# Interface mutations in a minibinder against a 4VR domain-containing protein

The target is the 4-vinyl reductase 4VR domain-containing protein from Betaproteobacteria bacterium.

Target sequence: MLVYRLMQYTMLDVLSKAHGEEVANEYFRQAGFLAGAEFARNVLDLKADFDTFVANLQTALKNLKIGILRMEAFNGDTGDIVLTVGQDLDCSGLPVTNETVCNYDEGFIAGILEAYTGKKYKVREVDCWANGDRVCRFQGNVVH

Starting binder sequence: SSIVRLIYLFFLNPPNEEIMELVIRELAKIDNWYDIFVEQMRKYFDDDNPEFQKFLKIMEKYR

Folding the sequences together gives this model.
């Protein structure tokens, strides 16, 4: 429903004008975190080893048509990761002028990672491009 | 906060007018919310759009 999707932009704009862009972005990131943590607890095997967990996550996101996840880098010493999500419906196909929808995705990834690792992550989109479908790259850093 | 949970619910579920109204009711606590909301929505909708008119009627309840 187009009105419902455009309400996403309008809600962000109202909150940004009332509280400032940084606070509004953080609200969306926190909402994404709740969704990601809930998703991981209900859908994923949090006791699996890392490679199995990533494979299950990739399969779940693809089957739910949320996006195509690819792990680009993982630092076993720090826990830091780089990943991409292709065909991300939150960031794709709309005339989006605002990074707050992508902030929801940043939170979503952070929620999944915290649920699995027990560690807090700061997740930020570092690159976004389109070659056919939209693909966005995220950097996840463990918060010490 | 309650607005964070409403954003979460808004994105979690398929399009849902009850959740949309709950979000509007929470946003109505912000000064000048109606004018800000209408100004932004009018960038994408003509006033005679039936879905937009239905949405405006919900907003008027909390204006």
């Amino acid at each position: 429903m187009l009105v419902y999707r455009l309400m996403q932009y309008t809600m962000l704009d109202v909150l940004s004008k009332a509280h400032g862009e940084e606070v509004a972005n953080e609200y969306f990131r926190q909402a994404g975190f709740l969704a990601g943590a809930e998703f991981a607890r209900n859908v994923l095997d949090l006791k699996a080893d890392f490679d199995t967990f990533v494979a299950n996550l990739q399969t779940a996101l693809k089957n739910l048509k949320i996006g195509i996840l690819r792990m680009e880098a993982f630092n076993g010493d720090t826990g830091d990761i780089v990943l991409t999500v292709g065909q991300d419906l939150d960031c794709s196909g709309l005339p989006v002028t605002n990074e707050t929808v992508c902030n929801y995705d940043e939170g979503f990834i952070a929620g999944i990672l915290e649920a699995y690792t027990g560690k807090k992550y700061k997740v930020r989109e570092v690159d976004c491009w389109a070659n056919g479908d939209r693909v966005c790259r995220f950097q996840g850093n463990v918060v010490h | 906060s309650s607005i964070v949970r409403l954003i979460y619910l808004f994105f979690l579920n398929p399009p849902n007018e009850e959740i949309m109204e709950l979000v509007i009711r929470e946003l109505a606590k912000i000064d000048n919310w109606y004018d800000i909301f209408v100004e932004q929505m009018r960038k994408y909708f003509d006033d005679d759009n039936p879905e937009f008119q239905k949405f405006l009627k919900i907003m008027e309840k909390y204006r």

All structures and effects on binding described here are computed rather than measured.

## The first helix and outlying contacts

Step 1 makes F11L in the binder's first helix, where Phe11 rests against target Gln8, Phe28 and Tyr104. The modelled interaction gets weaker. The variant cannot be placed reliably, but leucine may fit these partly aromatic surroundings less well than a flat ring.

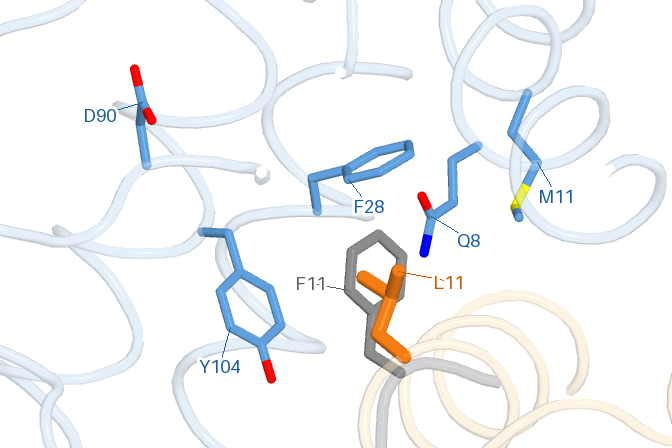
F11L near target Gln8, Phe28 and Tyr104, with the old side chain gray, the new one orange and target residues blue. Dashes in these pictures mark polar contacts in a single prediction; the text goes by what most predictions agree on, which may be fewer bonds.

Step 2 tries F11I, replacing the same ring beside target Gln8, Phe28 and Tyr104. This is predicted to weaken binding. The binding geometry is again uncertain, though the two results suggest that hydrophobicity alone is insufficient here.

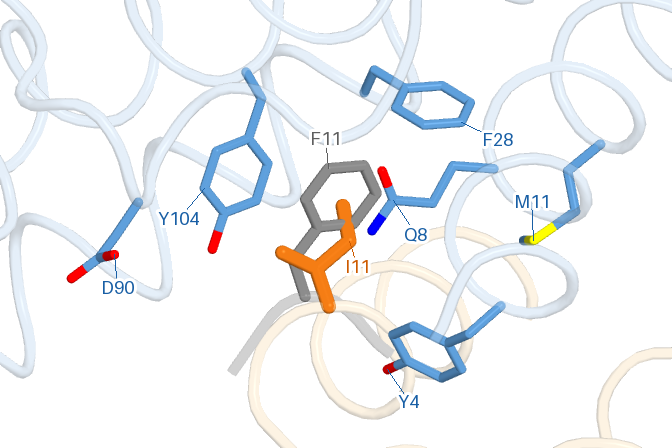
F11I beside target Gln8, Phe28 and Tyr104.

In step 3, P14A/E51Q alters a loop proline that grazes target Tyr4 and a fourth-helix glutamate lying against target Val3. The predicted loss is large. No dependable structure emerges, and the effects of loosening the loop and removing a charge cannot be separated.

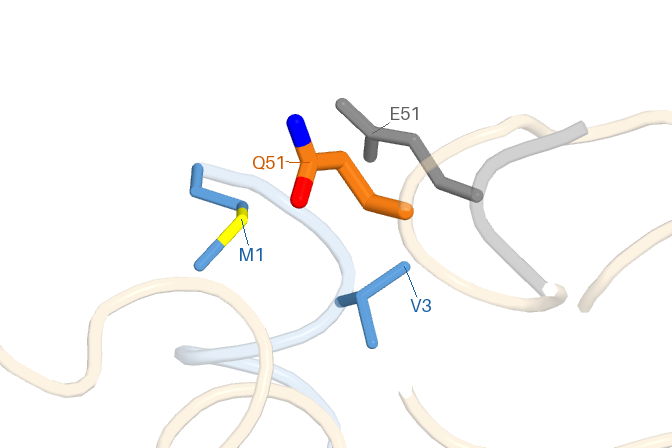
E51Q, overlaid on the parent's pose, near target Met1 and Val3.

Step 4 introduces V4Q at a first-helix valine that contacts target Tyr27, Gln30 and Ala31. Binding is predicted to weaken. Glutamine's contacts are unresolved, but a long polar side chain probably suits this patch less than a compact nonpolar one.

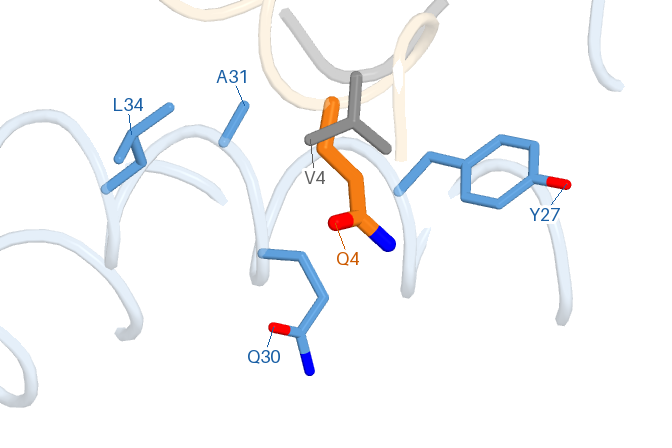
V4Q with target Tyr27, Gln30 and Ala31.

Step 5, I7P/P14F, replaces binder Ile7, which meets target Tyr27, Phe28 and Ala31, and binder Pro14, at the edge of target Tyr4. The modelled interaction gets much weaker, leaving no trustworthy placement. Proline lacks a backbone amide hydrogen and may disrupt the first helix, although the loop mutation could also contribute.

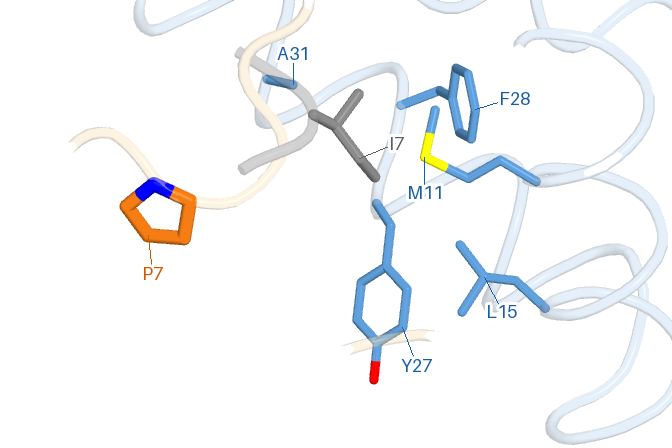
I7P, overlaid on the parent's pose, among target Tyr27, Phe28 and Ala31.

Step 6 makes N16S in the loop after the first helix, where binder Asn16 only brushes target Tyr4. The result is a predicted loss. The new arrangement is uncertain, and so marginal an original contact does not explain the effect.

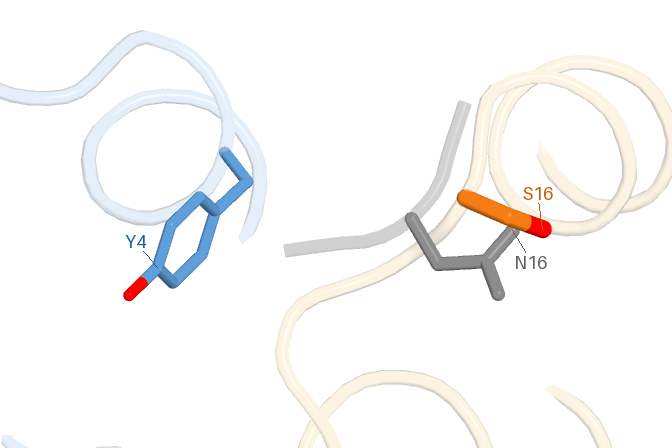
N16S near target Tyr4.

Step 7, N16A/F45V, changes that asparagine together with binder Phe45, a loop residue covering target Leu2, Val3 and Leu6. The pair is predicted to weaken binding and yields no reliable complex. Valine may be too short for this nonpolar patch, but either mutation could be responsible.

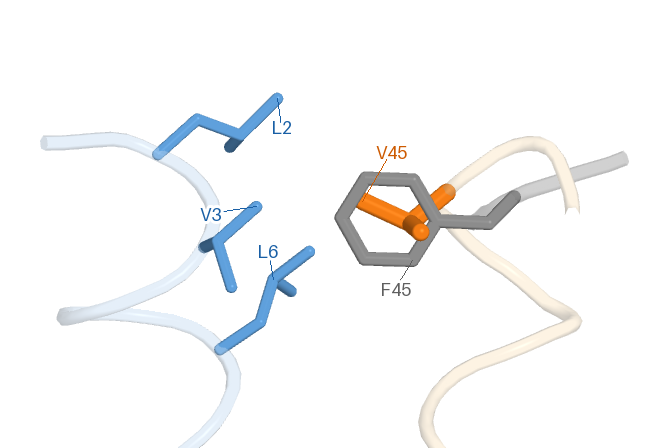
F45V beside target Leu2, Val3 and Leu6.

## The central helices and adjoining loops

With the starting design still the parent sequence, step 8 makes M41F in the third helix, where methionine touches target Leu6 and Thr10. The modelled interaction gets much stronger, and the mutation is carried forward. Phe41 lies against target Val3 and Leu6, where a rigid ring plausibly fills the hydrophobic space better than a flexible chain.

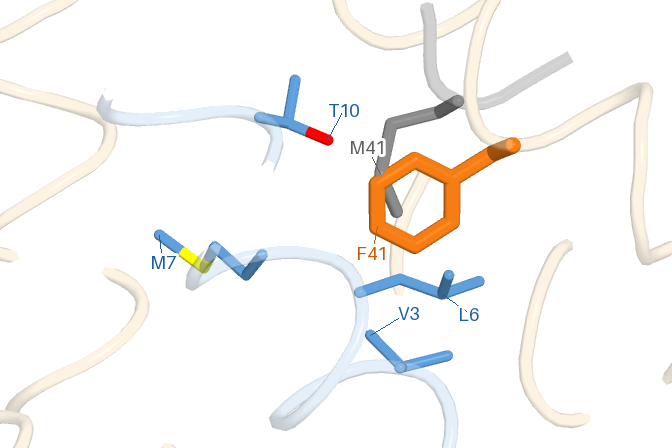
M41F among target Val3, Leu6, Met7 and Thr10.

Step 9 tests N16I at a loop position that has no stable target contact in the new parent sequence. A large predicted loss follows. Isoleucine makes no lasting contact either, so the cause may be the loop's conformation, since asparagine adopts backbone shapes that many residues disfavor.

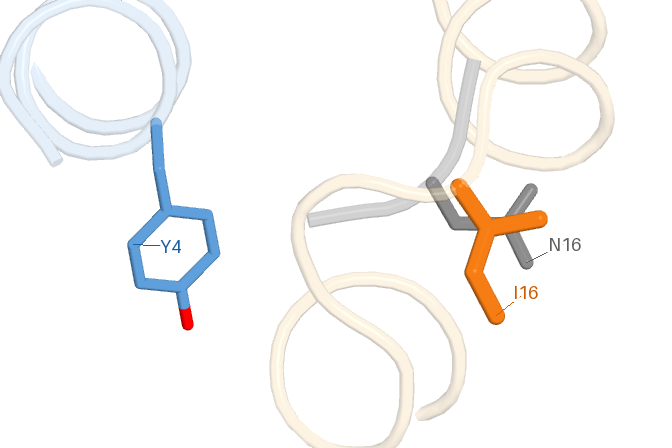
N16I shown with target Tyr4.

In step 10, L27V shortens a second-helix leucine that spans target Met11, Val14 and Leu15. This is predicted to weaken binding greatly. Of the three, valine reaches only Val14, suggesting that leucine's length is needed to cover this hydrophobic surface.

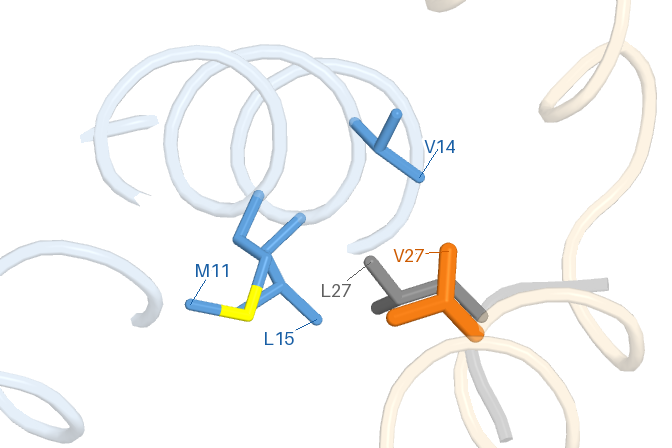
L27V facing target Met11, Val14 and Leu15.

Step 11 makes Q40N in the third helix, where glutamine only skims target Thr10 and Asp13. There is a predicted gain, and Asn40 joins the parent sequence. It hydrogen-bonds to both residues and leans on target Tyr9. A side chain shorter by one carbon apparently positions the amide better for these polar partners.

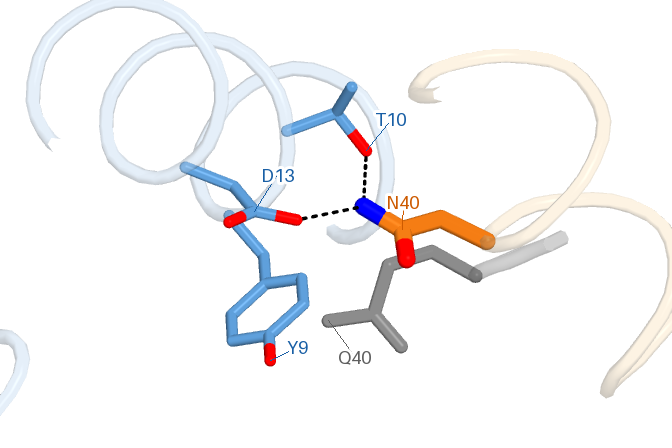
Q40N with target Tyr9, Thr10 and Asp13.

Step 12, F37S/F41M, replaces two third-helix rings: Phe37, on target Met7, Thr10 and Val14, and Phe41, on target Val3 and Leu6. The modelled interaction gets far weaker. The serine scarcely reaches target Thr10 and Val14, while the methionine retains only target Leu6. Reduced hydrophobic packing is a likely cause, though this step cannot apportion it.

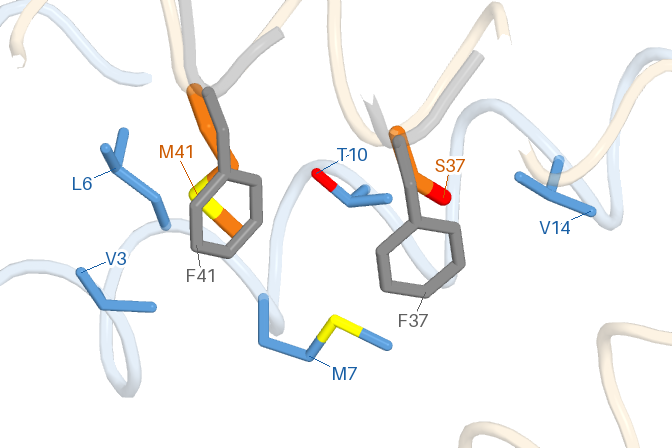
F37S/F41M along target Val3, Leu6, Met7, Thr10 and Val14.

Step 13 applies F41M alone, removing the ring that contacts target Val3 and Leu6. The predicted loss is again large, so the preceding result says little about serine at binder position 37. Methionine touches target Val3, Leu6 and Met7, and binder Glu51 picks up target Met1. The ring's shape and rigidity therefore seem more important than simply reaching these neighbors.

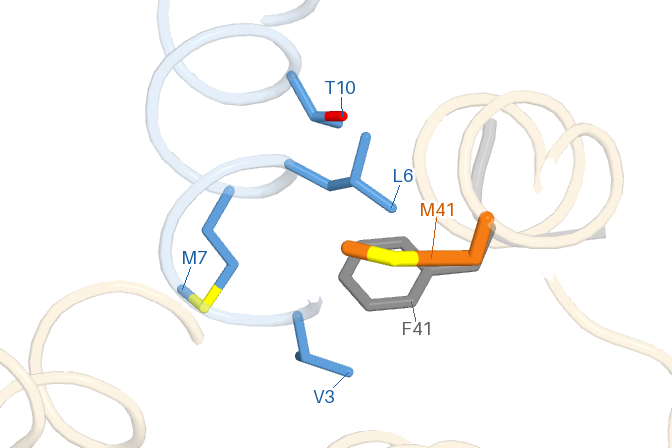
F41M among target Val3, Leu6, Met7 and Thr10.

Step 14 tries F37M at the ring that covers target Met7, Thr10 and Val14. Predicted binding is essentially unchanged, and the parent sequence keeps Phe37. Methionine preserves the contacts with target Met7 and Thr10, suggesting that another large hydrophobic residue can serve here.

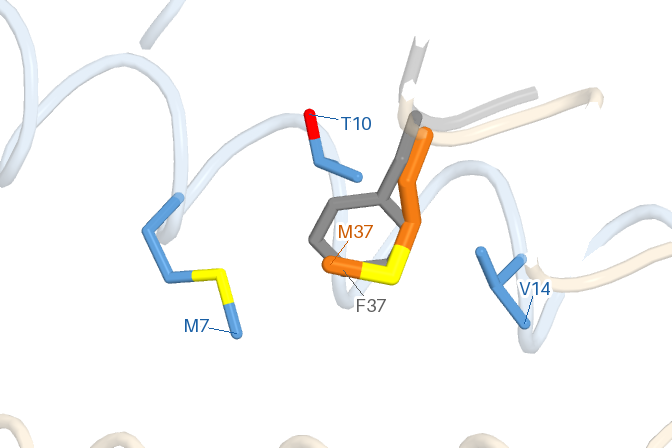
F37M facing target Met7, Thr10 and Val14.

In step 15, I30W enlarges a binder loop residue that sits against target Val14 and Ala18. The modelled interaction gets weaker. Tryptophan keeps both partners and adds target His19. Elsewhere, binder Asn13 gains a backbone hydrogen bond to target Tyr4, and binder Trp33 and Phe41 reach target Val14 and Met7, respectively. These additions do not explain the loss, although the bulky indole might strain the loop.

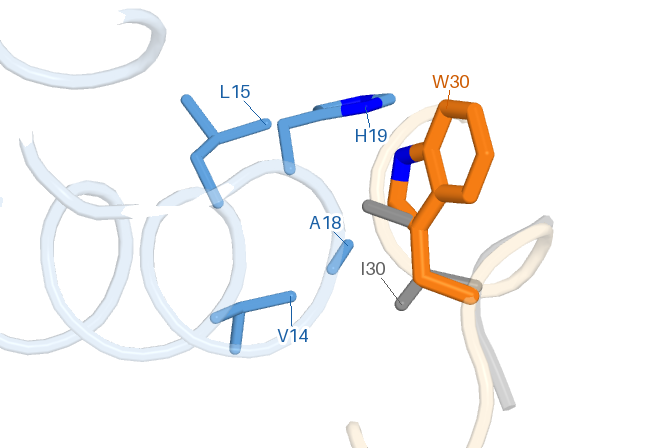
I30W near target Val14, Ala18 and His19.

Step 16, R5Y/F45L, changes first-helix Arg5, which has no persistent target contact, and binder Phe45, which lies over target Leu2, Val3 and Leu6. Together they are predicted to strengthen binding, and both enter the parent sequence. Tyr5 has no steady partner either, while Leu45 keeps target Leu2 and Leu6. Binder Pro14 now rests on target Tyr4, and binder Phe41 on target Met7. The interface may settle more closely, but neither mutation can be credited alone.

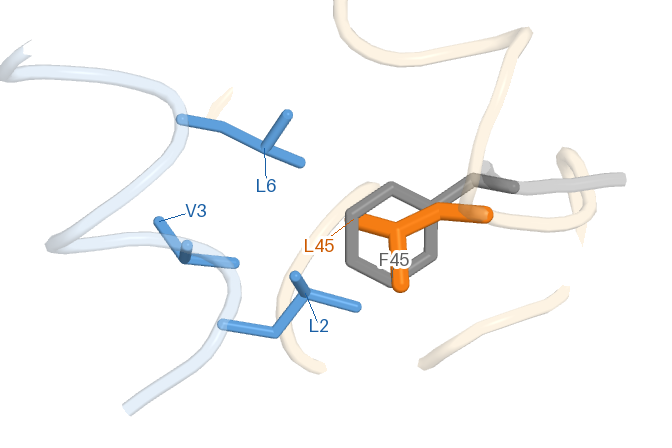
F45L beside target Leu2, Val3 and Leu6.

## The hydrophobic face of the first helix

Step 17, I7V, trims a carbon from the isoleucine contacting target Tyr27, Phe28 and Ala31. The outcome is a predicted loss. Valine holds the latter two but loses target Tyr27, so isoleucine's extra reach probably matters.

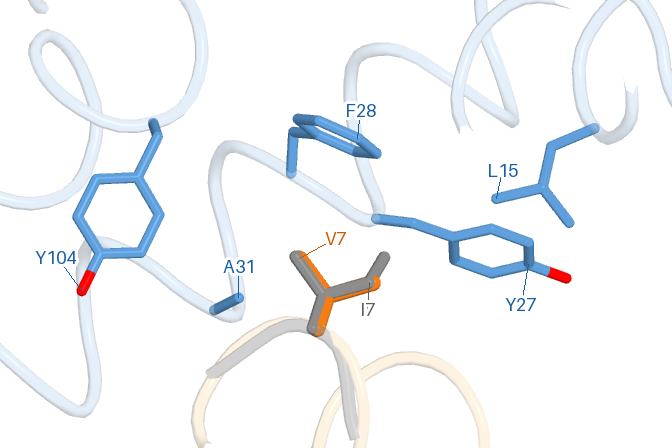
I7V among target Tyr27, Phe28 and Ala31.

Step 18 makes V4Y where the binder's valine nestles against target Tyr27, Gln30 and Ala31. Binding is predicted to weaken. The new tyrosine keeps the first two partners but loses target Ala31, while binder Tyr5 gains target Leu34. As with glutamine, a longer side chain seems to fit this site poorly.

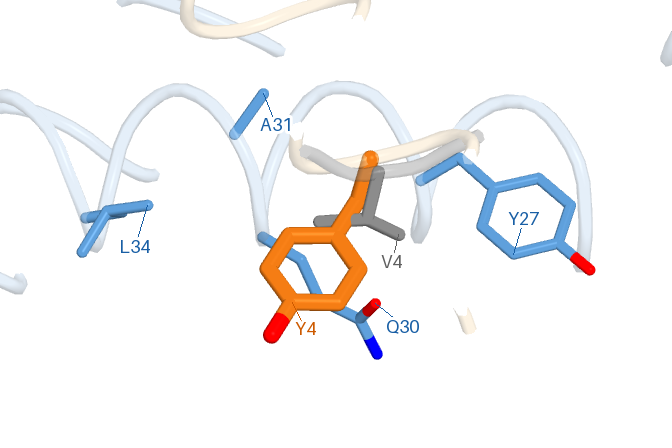
V4Y with target Tyr27, Gln30, Ala31 and Leu34.

In step 19, F11G removes the side chain that meets target Gln8, Phe28 and Tyr104. The modelled interaction gets weaker. Glycine makes only glancing contact with target Tyr4 and Tyr104. Binder Ile7 gains target Tyr104, but binder Phe10 loses its backbone hydrogen bond to target Tyr4, and binder Phe55 leaves target Val3. The vacated space and a more flexible helix may shift how the whole binder sits.

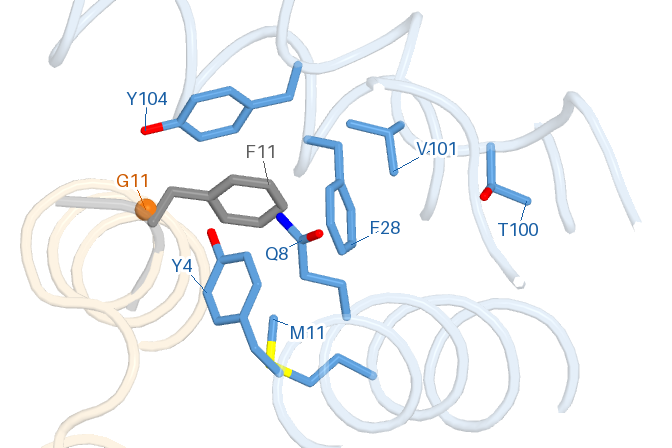
F11G near target Tyr4, Gln8, Phe28 and Tyr104.

## The interface as a whole

The best design carries R5Y/Q40N/M41F/F45L. Its interface is modelled with confidence, and it is predicted to bind much more strongly than the starting design.

Final binder sequence: SSIVYLIYLFFLNPPNEEIMELVIRELAKIDNWYDIFVENFRKYLDDDNPEFQKFLKIMEKYR

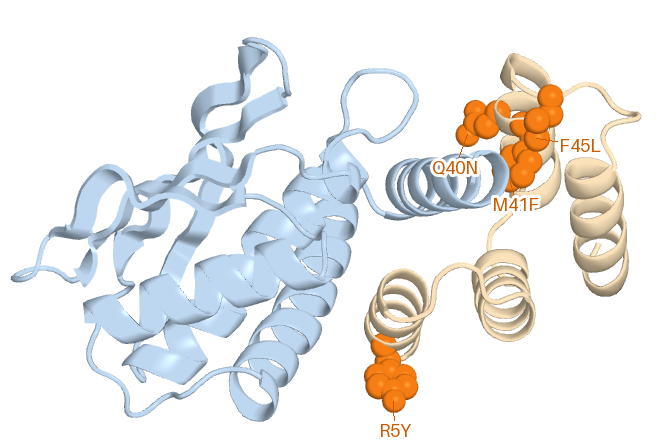
The final complex, with the target pale blue, the binder pale orange and side chains that differ from the start as orange spheres.

The predictions favor a mostly hydrophobic binding face with closely matched side-chain sizes. On the binder's first helix, they favor compact Val4 and the full reach of Ile7 around target Tyr27 and Ala31, with aromatic Phe11 against target Phe28 and Tyr104. Binder Ile3, Tyr8 and Phe10 complete this face but are not varied here.

Along the target's N-terminal helix, the models prefer binder Leu27 across target Met11, Val14 and Leu15, and the ring of binder Phe41 over target Val3, Leu6 and Met7. Binder position 37 accepts phenylalanine or methionine, and Leu45 is favored in combination with Tyr5. The polar patch at target Thr10 and Asp13 is well served by the short amide of binder Asn40.

The predictions argue against shortening binder Ile7 or Leu27, enlarging Val4 or Ile30, and removing the rings of Phe11 or Phe41. They also favor keeping binder Asn16 despite its lack of steady contact and, more tentatively, Pro14, which is changed only alongside other mutations.